# Case study: a minibinder for a DUF547 domain-containing protein

Target, a DUF547 domain-containing protein from Bacteroidota: MKRFSLTLFSFYLVFFSFSSLGQSKINKEPNEFVRLSMNLISAVKNSGDYQKYVNEYKALPLKELAESLDTDQKIKAFWINTYNAYVQIILTDDPSLFDDRGAFFKADQVNVGGELLSLDFIEHGIIRGSKVKLSMGFLNDPFASKLEKQFRVDDADGRIHFALNCGATSCPYVAVYSAYELDKELDQITRQFLKRTTDYNKSEDEVYVTTLFSWFKGDFSDGGGVIGFLKKYDCIPEDADPKVNYKDYDWTLDLGNFIELQ

Starting minibinder: MDLSKLSKEEQNKVIVDFGLKEFVKMIAEESGKAKAAAFLDMDVEDLMKRVPMQMNEEVLADPELIKKAVREVLK

Co-folded model of the target and the binder:
Amino acid sequence: MKRFSLTLFSFYLVFFSFSSLGQSKINKEPNEFVRLSMNLISAVKNSGDYQKYVNEYKALPLKELAESLDTDQKIKAFWINTYNAYVQIILTDDPSLFDDRGAFFKADQVNVGGELLSLDFIEHGIIRGSKVKLSMGFLNDPFASKLEKQFRVDDADGRIHFALNCGATSCPYVAVYSAYELDKELDQITRQFLKRTTDYNKSEDEVYVTTLFSWFKGDFSDGGGVIGFLKKYDCIPEDADPKVNYKDYDWTLDLGNFIELQ
Amino acid sequence: MDLSKLSKEEQNKVIVDFGLKEFVKMIAEESGKAKAAAFLDMDVEDLMKRVPMQMNEEVLADPELIKKAVREVLK
């Protein structure tokens, strides 16, 4: 009797402690919809029961969602988590979809409140703020949909390109984002990615960087461009002005690359 | 640039041409004209590793789009 009771008590304490740590960051997020997105991506990360959160997404009240996501921090946190979770979910279910990446990103397959959204719409319409996807961030779309205008960010933020994982080897690692610490979290993922991918050759005065800087150049202008970003995240010295070279992008499918942010 | 007067197909053509030229200009300015000129000798598979992912379908269907942009920018 005593040994059986102690065994059950010890099991509950370990299980409770693990559950409490896993919920700590999510519980600090005041916004219920951002919390839902954090629960979704966390369940995907932990190979947990994400399907219940996918079902909650399908039932989302779109008007309330749009009204609740009333800052760029809330918008970015919700939609980055959503994008990253659904890339992992969809491509884990059918990896062959990545053989035709254009069709994959254009497909209306992310169900939010009964609306079937594409990954392209989420990235370029919402997270990038109605950018023409083919213009490297220099053109705004004059025909942005009503839905897009409802959900999009107000301001460009180049750091989001280091937070979005499209399923390829060259993509940033996948993290869980909150609205309440988004600025700190985007700086952490940007620093992690740029430190991992930047090769500075001081003697040749050259730097080799992710081609994401070249693909989305207009989105980095407010942050000081490639050189400004590299200096801000300590990838090159403050007095450096090296020749910039862009690395090849490895499109090999590579899922499950998660990282913990502090 | 006011794209609102154009059809969707005409908008796409203008945007693709603009985007590829701006991309090539940037490579030439930042990495050197030789790096931009190297696109002329690449097959479509190698181009896909370098050209913006947003233009993958267009360049896959017609690799001459990027090569024309190179010749135009570097002339």
């Amino acid at each position: 009797m005593k040994r059986f009771s102690l065994t059950l008590f010890s099991f509950y304490l370990v299980f409770f402690s693990f559950s409490s740590l896993g919920q700590s960051k999510i519980n600090k997020e005041p916004n219920e919809f951002v919390r839902l997105s954090m629960n979704l991506i966390s369940a995907v990360k932990n190979s947990g029961d994400y399907q219940k959160y996918v079902n909650e997404y399908k039932a989302l009240p779109l008007k309330e969602l749009a009204e609740s996501l009333d800052t760029d921090q809330k918008i970015k946190a919700f939609w980055i988590n959503t994008y990253n979770a659904y890339v992992q979910i969809i491509l884990t279910d059918d990896p062959s979809l990545f053989d035709d990446r254009g069709a994959f990103f254009k497909a209306d397959q992310v169900n939010v409140g009964g609306e079937l959204l594409s990954l392209d719409f989420i990235e370029h319409g919402i997270i990038r703020g109605s950018k023409v996807k083919l213009s490297m961030g220099f053109l705004n779309d004059p025909f942005a949909s009503k839905l897009e205008k409802q959900f999009r960010v107000d301001d460009a933020d180049g750091r989001i390109h280091f937070a979005l994982n499209c399923g390829a080897t060259s993509c940033p690692y996948v993290a869980v984002y909150s609205a309440y610490e988004l600025d700190k979290e985007l700086d952490q993922i940007t620093r992690q990615f740029l430190k991992r991918t930047t090769d500075y050759n001081k003697s040749e005065d050259e730097v080799y960087v992710t081609t994401l800087f070249s693909w989305f150049k207009g989105d980095f202008s407010d942050g000081g461009g490639v050189i400004g970003f590299l200096k801000k995240y300590d990838c090159i010295p403050e007095d450096a002005d090296p020749k910039v070279n862009y690395k090849d992008y490895d499109w090999t499918l590579d899922l499950g690359n998660f990282i913990e942010l502090q | 640039m006011d794209l609102s007067k154009l059809s969707k197909e005409e908008q796409n053509k203008v945007i693709v041409d603009f985007g590829l030229k701006e991309f090539v200009k940037m490579i030439a300015e930042e990495s050197g004209k030789a790096k931009a000129a190297a696109f002329l000798d690449m097959d479509v598979e190698d181009l896909m590793k370098r050209v913006p992912m947003q233009m993958n379908e267009e360049v896959l269907a017609d690799p001459e789009l990027i090569k024309k942009a190179v010749r135009e920018v570097l002339k």

Every structure and outcome here was a computed prediction, not a laboratory measurement.

## Round 1

The edit was M to D at position 26, in the binder's first helix, where methionine had rested against target S214 and K217. Its predicted effect was to strengthen the interaction, and this design replaced the start as the reference.

D26 formed a salt bridge with K217, while binder I15 gained contact with target M136. A short polar side chain probably suited the charged neighbor better than methionine had.

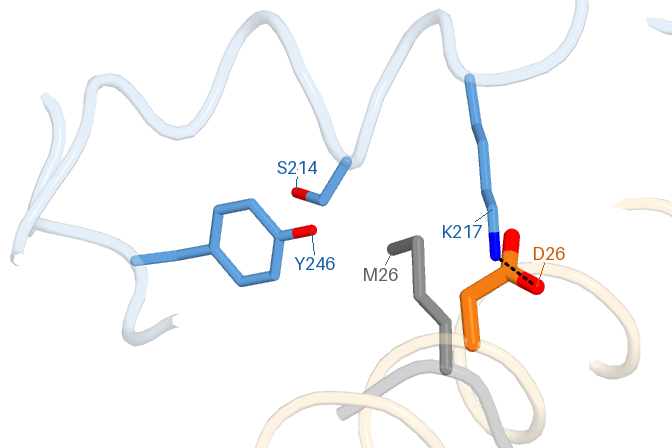
M to D at position 26 near target S214, K217 and Y246, with the old side chain gray, the new one orange and target residues blue. Only one of the repeated predictions is pictured each time, with dashes for its possible hydrogen bonds; the text counts only contacts that most of the models share.

## Round 2

The edit was K to R at position 35, in the second helix, where lysine had hydrogen-bonded to target N245. As a result, predicted affinity was lost, and the reference stood.

R35 bonded to target Y208 instead. The charge was unchanged, so lysine's reach and smaller tip may have fitted better.

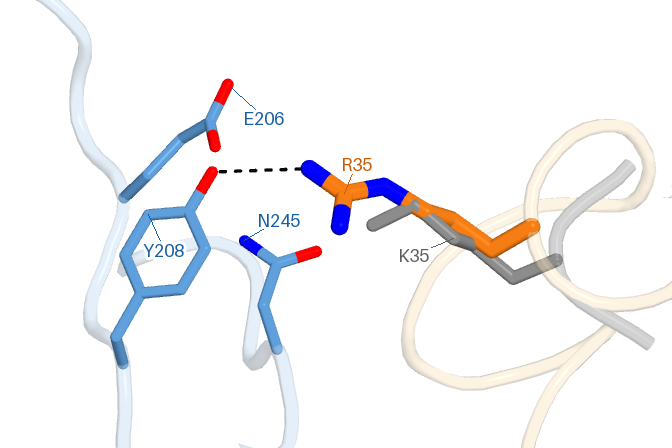
K to R at position 35, with target E206, Y208 and N245.

## Round 3

Two edits came together: F to W at position 23 and M to F at position 55. F23, in the first helix, had only grazed target S214 and W215, as loop residue M55 had target M136. Taken together, the edits appeared to favor binding in the model, and both entered the reference.

W23 packed against M136 and S214 and hydrogen-bonded to S214, while F55 met target L134. Binder I15 and R50 lost their packing on target M136 and D248, respectively. Tryptophan's larger ring and hydrogen-bond donor offered a plausible explanation, but neither edit was isolated.

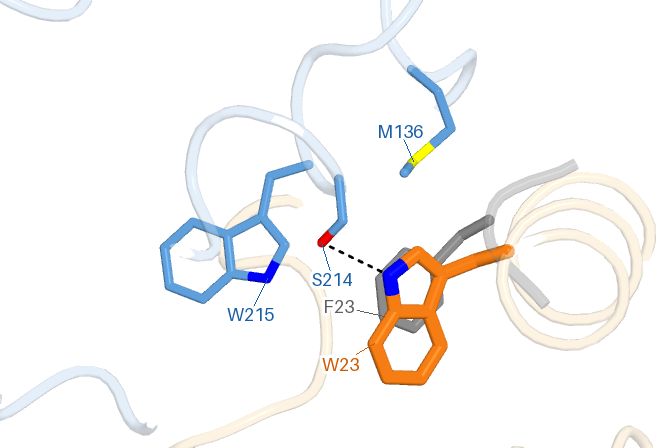
F to W at position 23, with target M136, S214 and W215.

## Round 4

The edit was V to D at position 16, a first-helix site that had just brushed target L134. With it, the binder was predicted to bind far less avidly, so valine stayed.

D16 pressed against L134, probably a costly place for a charge. Binder M53 and Q54 both lost target F216, though M53 gained F105, and Q54 lost its hydrogen bond to the target's W215 backbone.

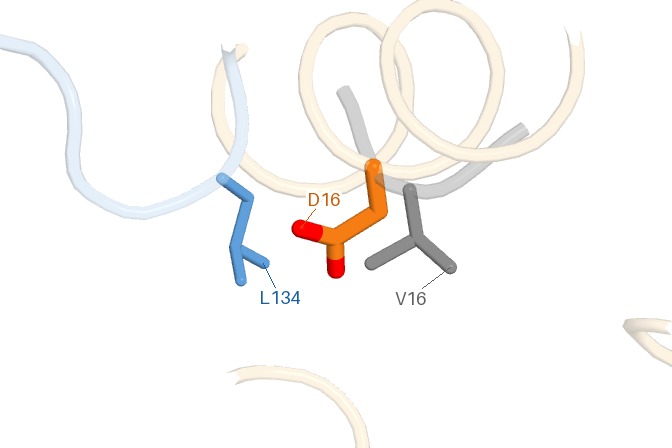
V to D at position 16, with target L134.

## Round 5

The edit was W to V at position 23, replacing the ring that had engaged target M136 and S214. In the prediction it weakened the interaction severely, and tryptophan was retained.

The variant could not be placed reliably on the target, leaving no contacts to interpret. Valine presumably lacked both the reach and the hydrogen-bond donor.

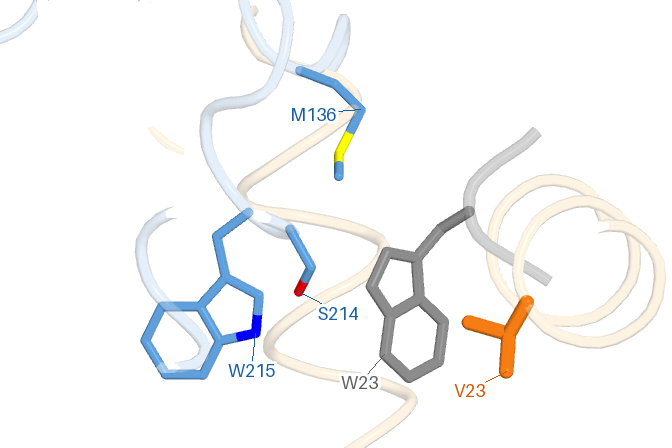
W to V at position 23, overlaid on the reference's pose, with target M136, S214 and W215.

## Round 6

The edit was V to T at position 51, a loop residue whose backbone had hydrogen-bonded to target W215. Computed affinity fell as a result, and the edit was dropped.

T51 kept that bond, so the contacts did not explain the decline.

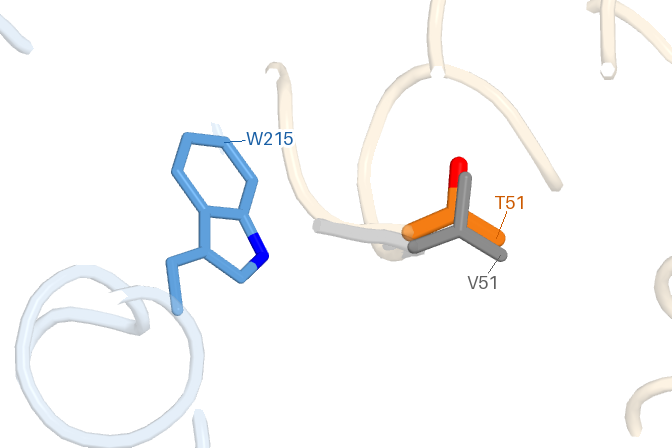
V to T at position 51, with target W215.

## Round 7

The edit was M to Q at position 53, where the loop methionine had nestled against target W215, F216 and W251. Taken on its own, it appeared to disfavor binding strongly in the model and was discarded.

Q53 touched both tryptophans and target F105, but neither it nor binder Q54 still packed on F216. This aromatic cluster probably accommodated a greasy thioether much better than a polar amide.

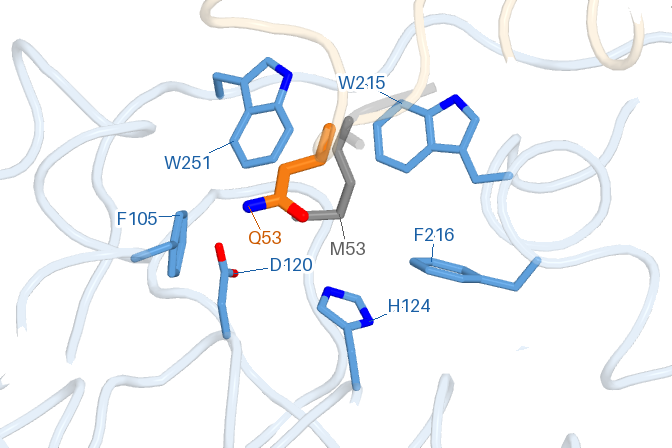
M to Q at position 53, with target F105, D120, H124, W215, F216 and W251.

## Round 8

The edit was E to Q at position 30, in the first helix. Glutamate had formed a salt bridge with target K217 and had both packed against and hydrogen-bonded to target Y246. With the edit, the binder was expected to bind much less avidly, and the reference held.

Q30 still leaned on Y246 and made a backbone hydrogen bond with target V244, but both original polar links vanished, as did the packing of binder W23 on target S214. Since the shape hardly changed, the carboxylate was probably what mattered.

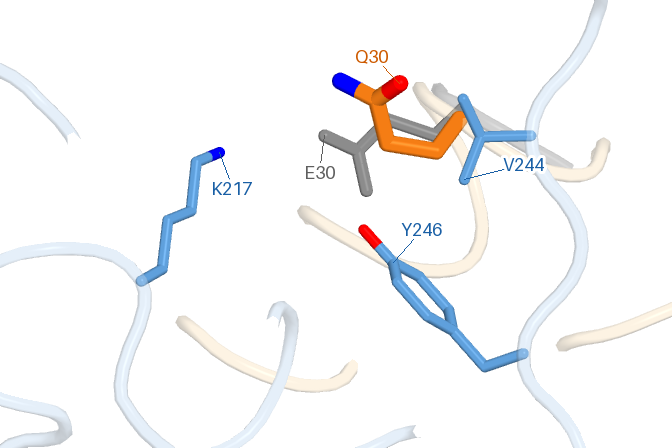
E to Q at position 30, with target K217, V244 and Y246.

## Round 9

The edits were R to H at position 50 and F to V at position 55. R50, in the third helix, had made a salt bridge with target D248 and a backbone hydrogen bond to target W215; F55 had lain against target L134. The pair left the predicted interaction about the same and was not adopted.

H50 kept only the backbone bond. V55 still reached L134, now joined by binder V16, and binder E57 came near the like-charged target D100. Either both edits were tolerated or their effects canceled.

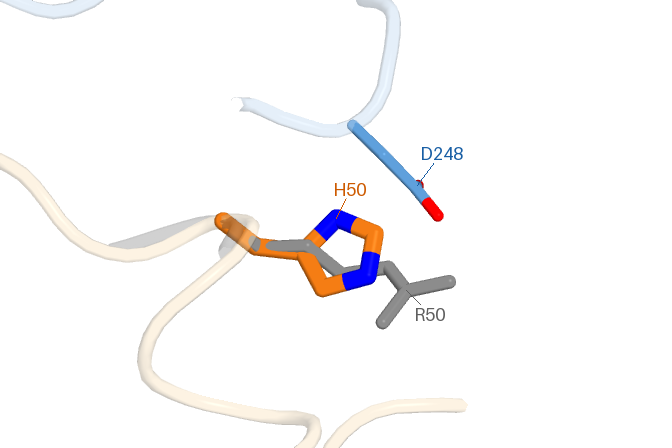
R to H at position 50, with target D248.

## Round 10

The edit was Q to E at position 54. This loop glutamine had touched target K133, L134 and F216 and hydrogen-bonded to the target's W215 backbone. Predicted affinity was neither clearly gained nor lost, and Q54 remained.

E54 merely skimmed target R128, V132, K133 and L134, while binder R50 regained its packing on target D248. Nearby positive charges may have offset the lost contacts.

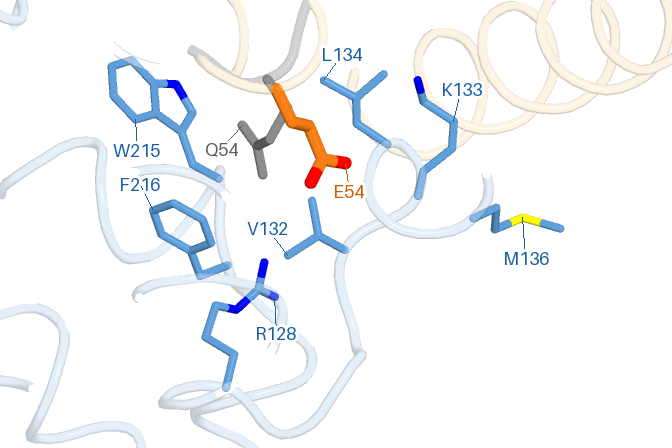
Q to E at position 54, with target R128, V132, K133, L134, M136, W215 and F216.

## Round 11

The edit was I to V at position 15, where the first helix had rested on target V132 and L134. Alone, it appeared roughly binding-neutral in the model and was not carried forward.

V15 reached only L134, suggesting that the V132 contact contributed little.

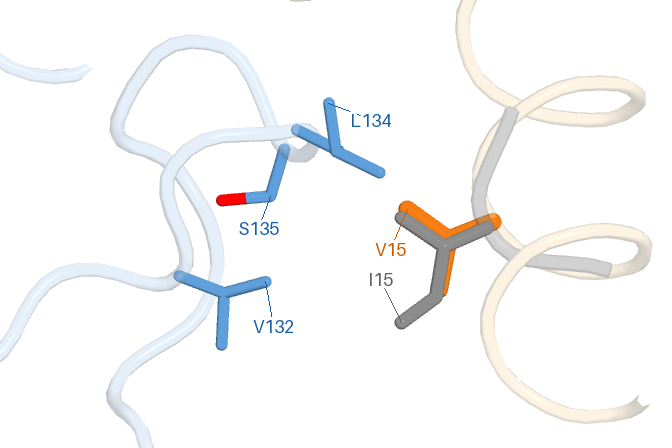
I to V at position 15, with target V132, L134 and S135.

## Round 12

The edit was D to S at position 26, replacing the aspartate paired with target K217. With serine, the binder was predicted to bind much as before, and the reference kept D26.

S26 scarcely reached K217, and binder Q54 lost its packing on target F216. The salt bridge thus seemed dispensable, and the gain in round 1 may have come from exchanging methionine for something small and polar.

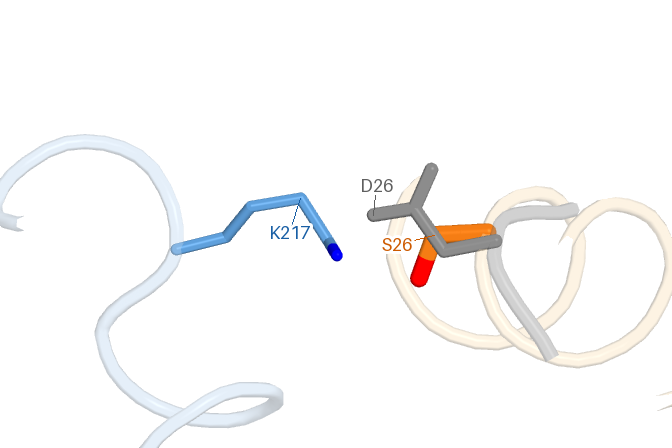
D to S at position 26, with target K217.

## Round 13

The edits were W to F at position 23 and V to I at position 51. W23 had engaged target M136 and S214, and the V51 backbone had bonded to target W215. Together they greatly weakened the modelled interaction, and neither was kept.

I51 preserved its bond, but F23 only grazed S214 and W215, and binder M53 traded target F216 for F105. Losing tryptophan's bulk and hydrogen bond would fit rounds 3 and 5, although isoleucine could also have contributed.

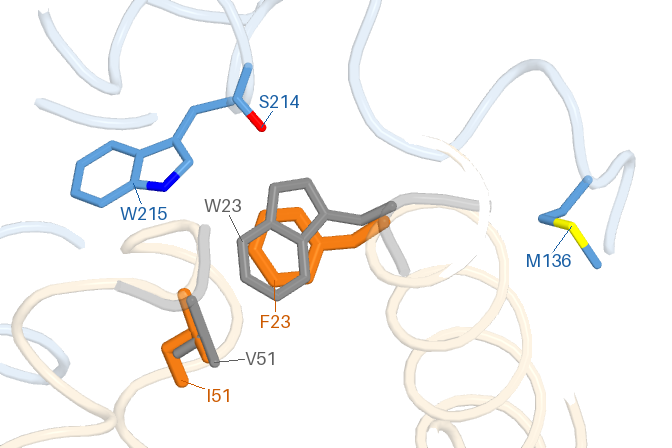
W to F at position 23 and V to I at position 51, with target M136, S214 and W215.

## Round 14

The edit was R to Y at position 50, where arginine had paired with target D248 and bonded through its backbone to target W215. As a result, predicted affinity dropped, and R50 stayed.

Y50 kept the backbone bond and packed against D248 without a salt bridge. A bulky neutral ring was probably a poorer partner for the acid, though round 9 had shown that the bridge could go without a net penalty in another setting.

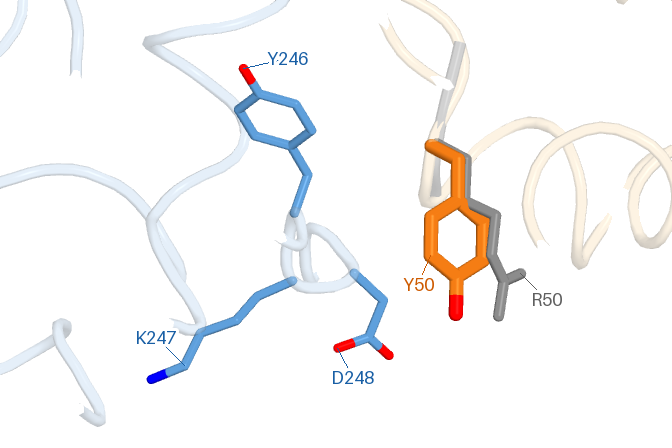
R to Y at position 50, with target Y246, K247 and D248.

## Round 15

The edit was N to Q at position 56, in the fourth helix, where asparagine had made only glancing contact with target R101 and W251. Taken on its own, it appeared to favor binding in the model, and it joined the reference.

Q56 hydrogen-bonded to R101 and packed against W251, while binder R50 again packed on target D248. The extra methylene probably brought the same amide within reach of its partners.

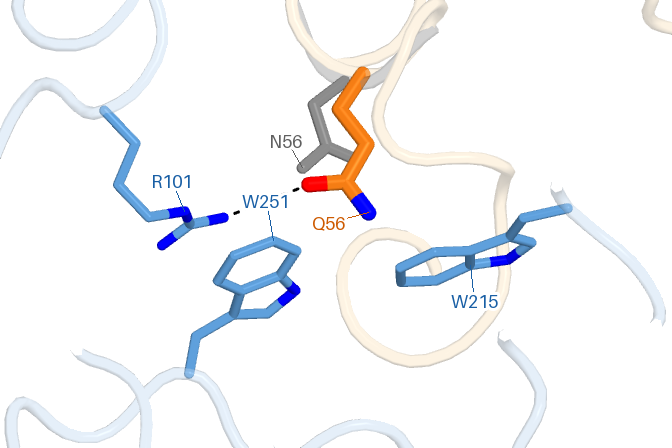
N to Q at position 56, with target R101, W215 and W251.

## Round 16

The edit was R to L at position 50, whose arginine now both packed against and paired with target D248. With leucine, the binder was expected to bind less avidly, and the reference was unchanged.

Only the backbone bond to target W215 survived. Across the variants, this site seemed to prefer arginine, or possibly the polar histidine, to more hydrophobic residues.

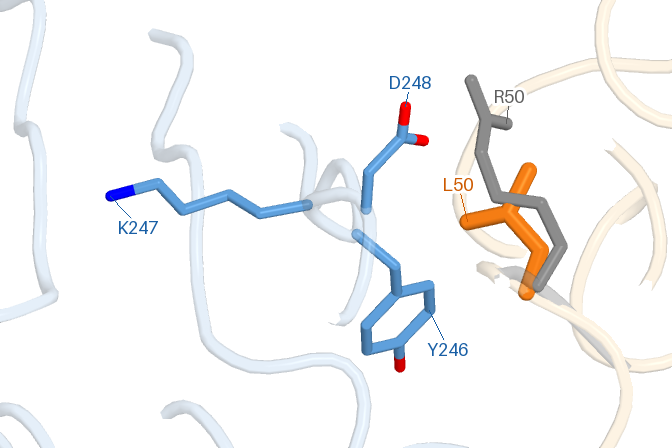
R to L at position 50, with target Y246, K247 and D248.

## Round 17

The edit was E to R at position 30, replacing the partner of target K217 and Y246. It weakened the predicted interaction and was set aside.

R30 lost both partners, instead packing and making a backbone hydrogen bond with target V244. Binder R50 also lost its packing on target D248. The missing carboxylate was again the likely cause, though the contacts left unclear why reversing the charge cost less than neutralizing it.

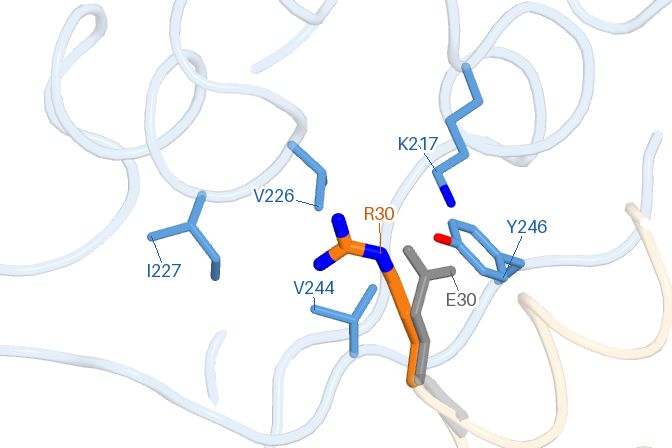
E to R at position 30, with target K217, V226, I227, V244 and Y246.

## Round 18

The edit was E to A at position 57, removing a fourth-helix salt bridge to target K106. Computed affinity was essentially neither gained nor lost, so E57 remained.

A57 made no consistent target contact. The ion pair had perhaps added little because water competed for both charges.

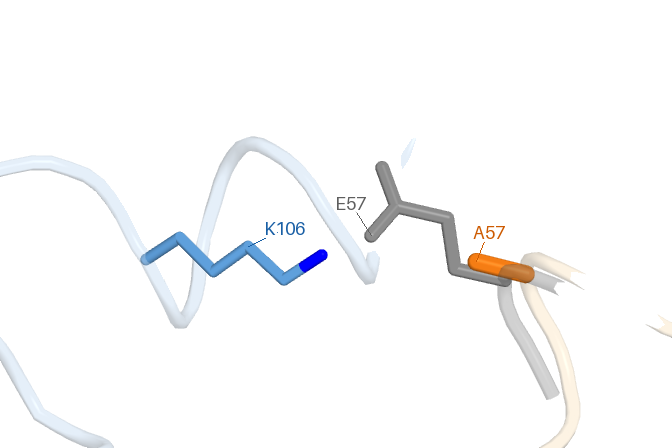
E to A at position 57, with target K106.

## What the target asked of a binder

The best design was the reference from round 15: MDLSKLSKEEQNKVIVDFGLKEWVKDIAEESGKAKAAAFLDMDVEDLMKRVPMQFQEEVLADPELIKKAVREVLK

It carried W23, D26, F55 and Q56, had a confidently modelled interface, and was predicted to bind far better than the start.

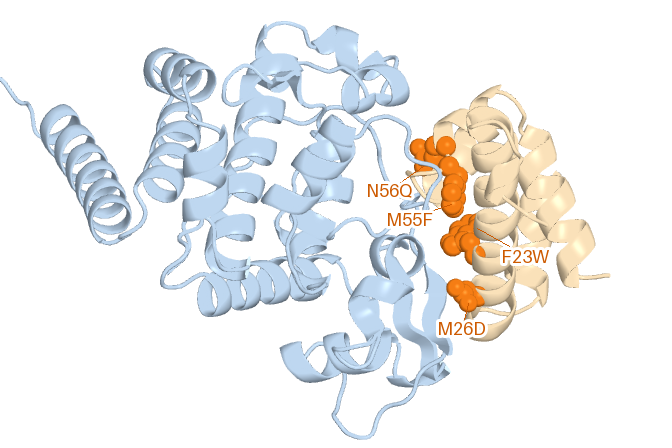
The final complex, with the target pale blue, the binder pale orange and side chains that differ from the start as orange spheres.

The predictions favored three main anchors on the binder: tryptophan at 23 against target S214, glutamate at 30 for target K217 and Y246, and methionine at 53 among target W215, F216 and W251. In support, they favored glutamine at 56 reaching target R101 and W251, arginine at 50 beside target D248, lysine at 35 for target N245, and a small polar residue at 26. Positions 15, 54 and 57, and possibly 55, tolerated the substitutions tried.

The predictions argued against shrinking residue 23, removing the acid at 30, placing an acid at 16 beside target L134, adding polarity at 51 or 53, and using tyrosine or leucine at 50. Salt bridges were not equally valuable: those from binder positions 26 and 57 could be spared, whereas both replacements of E30 lowered predicted binding.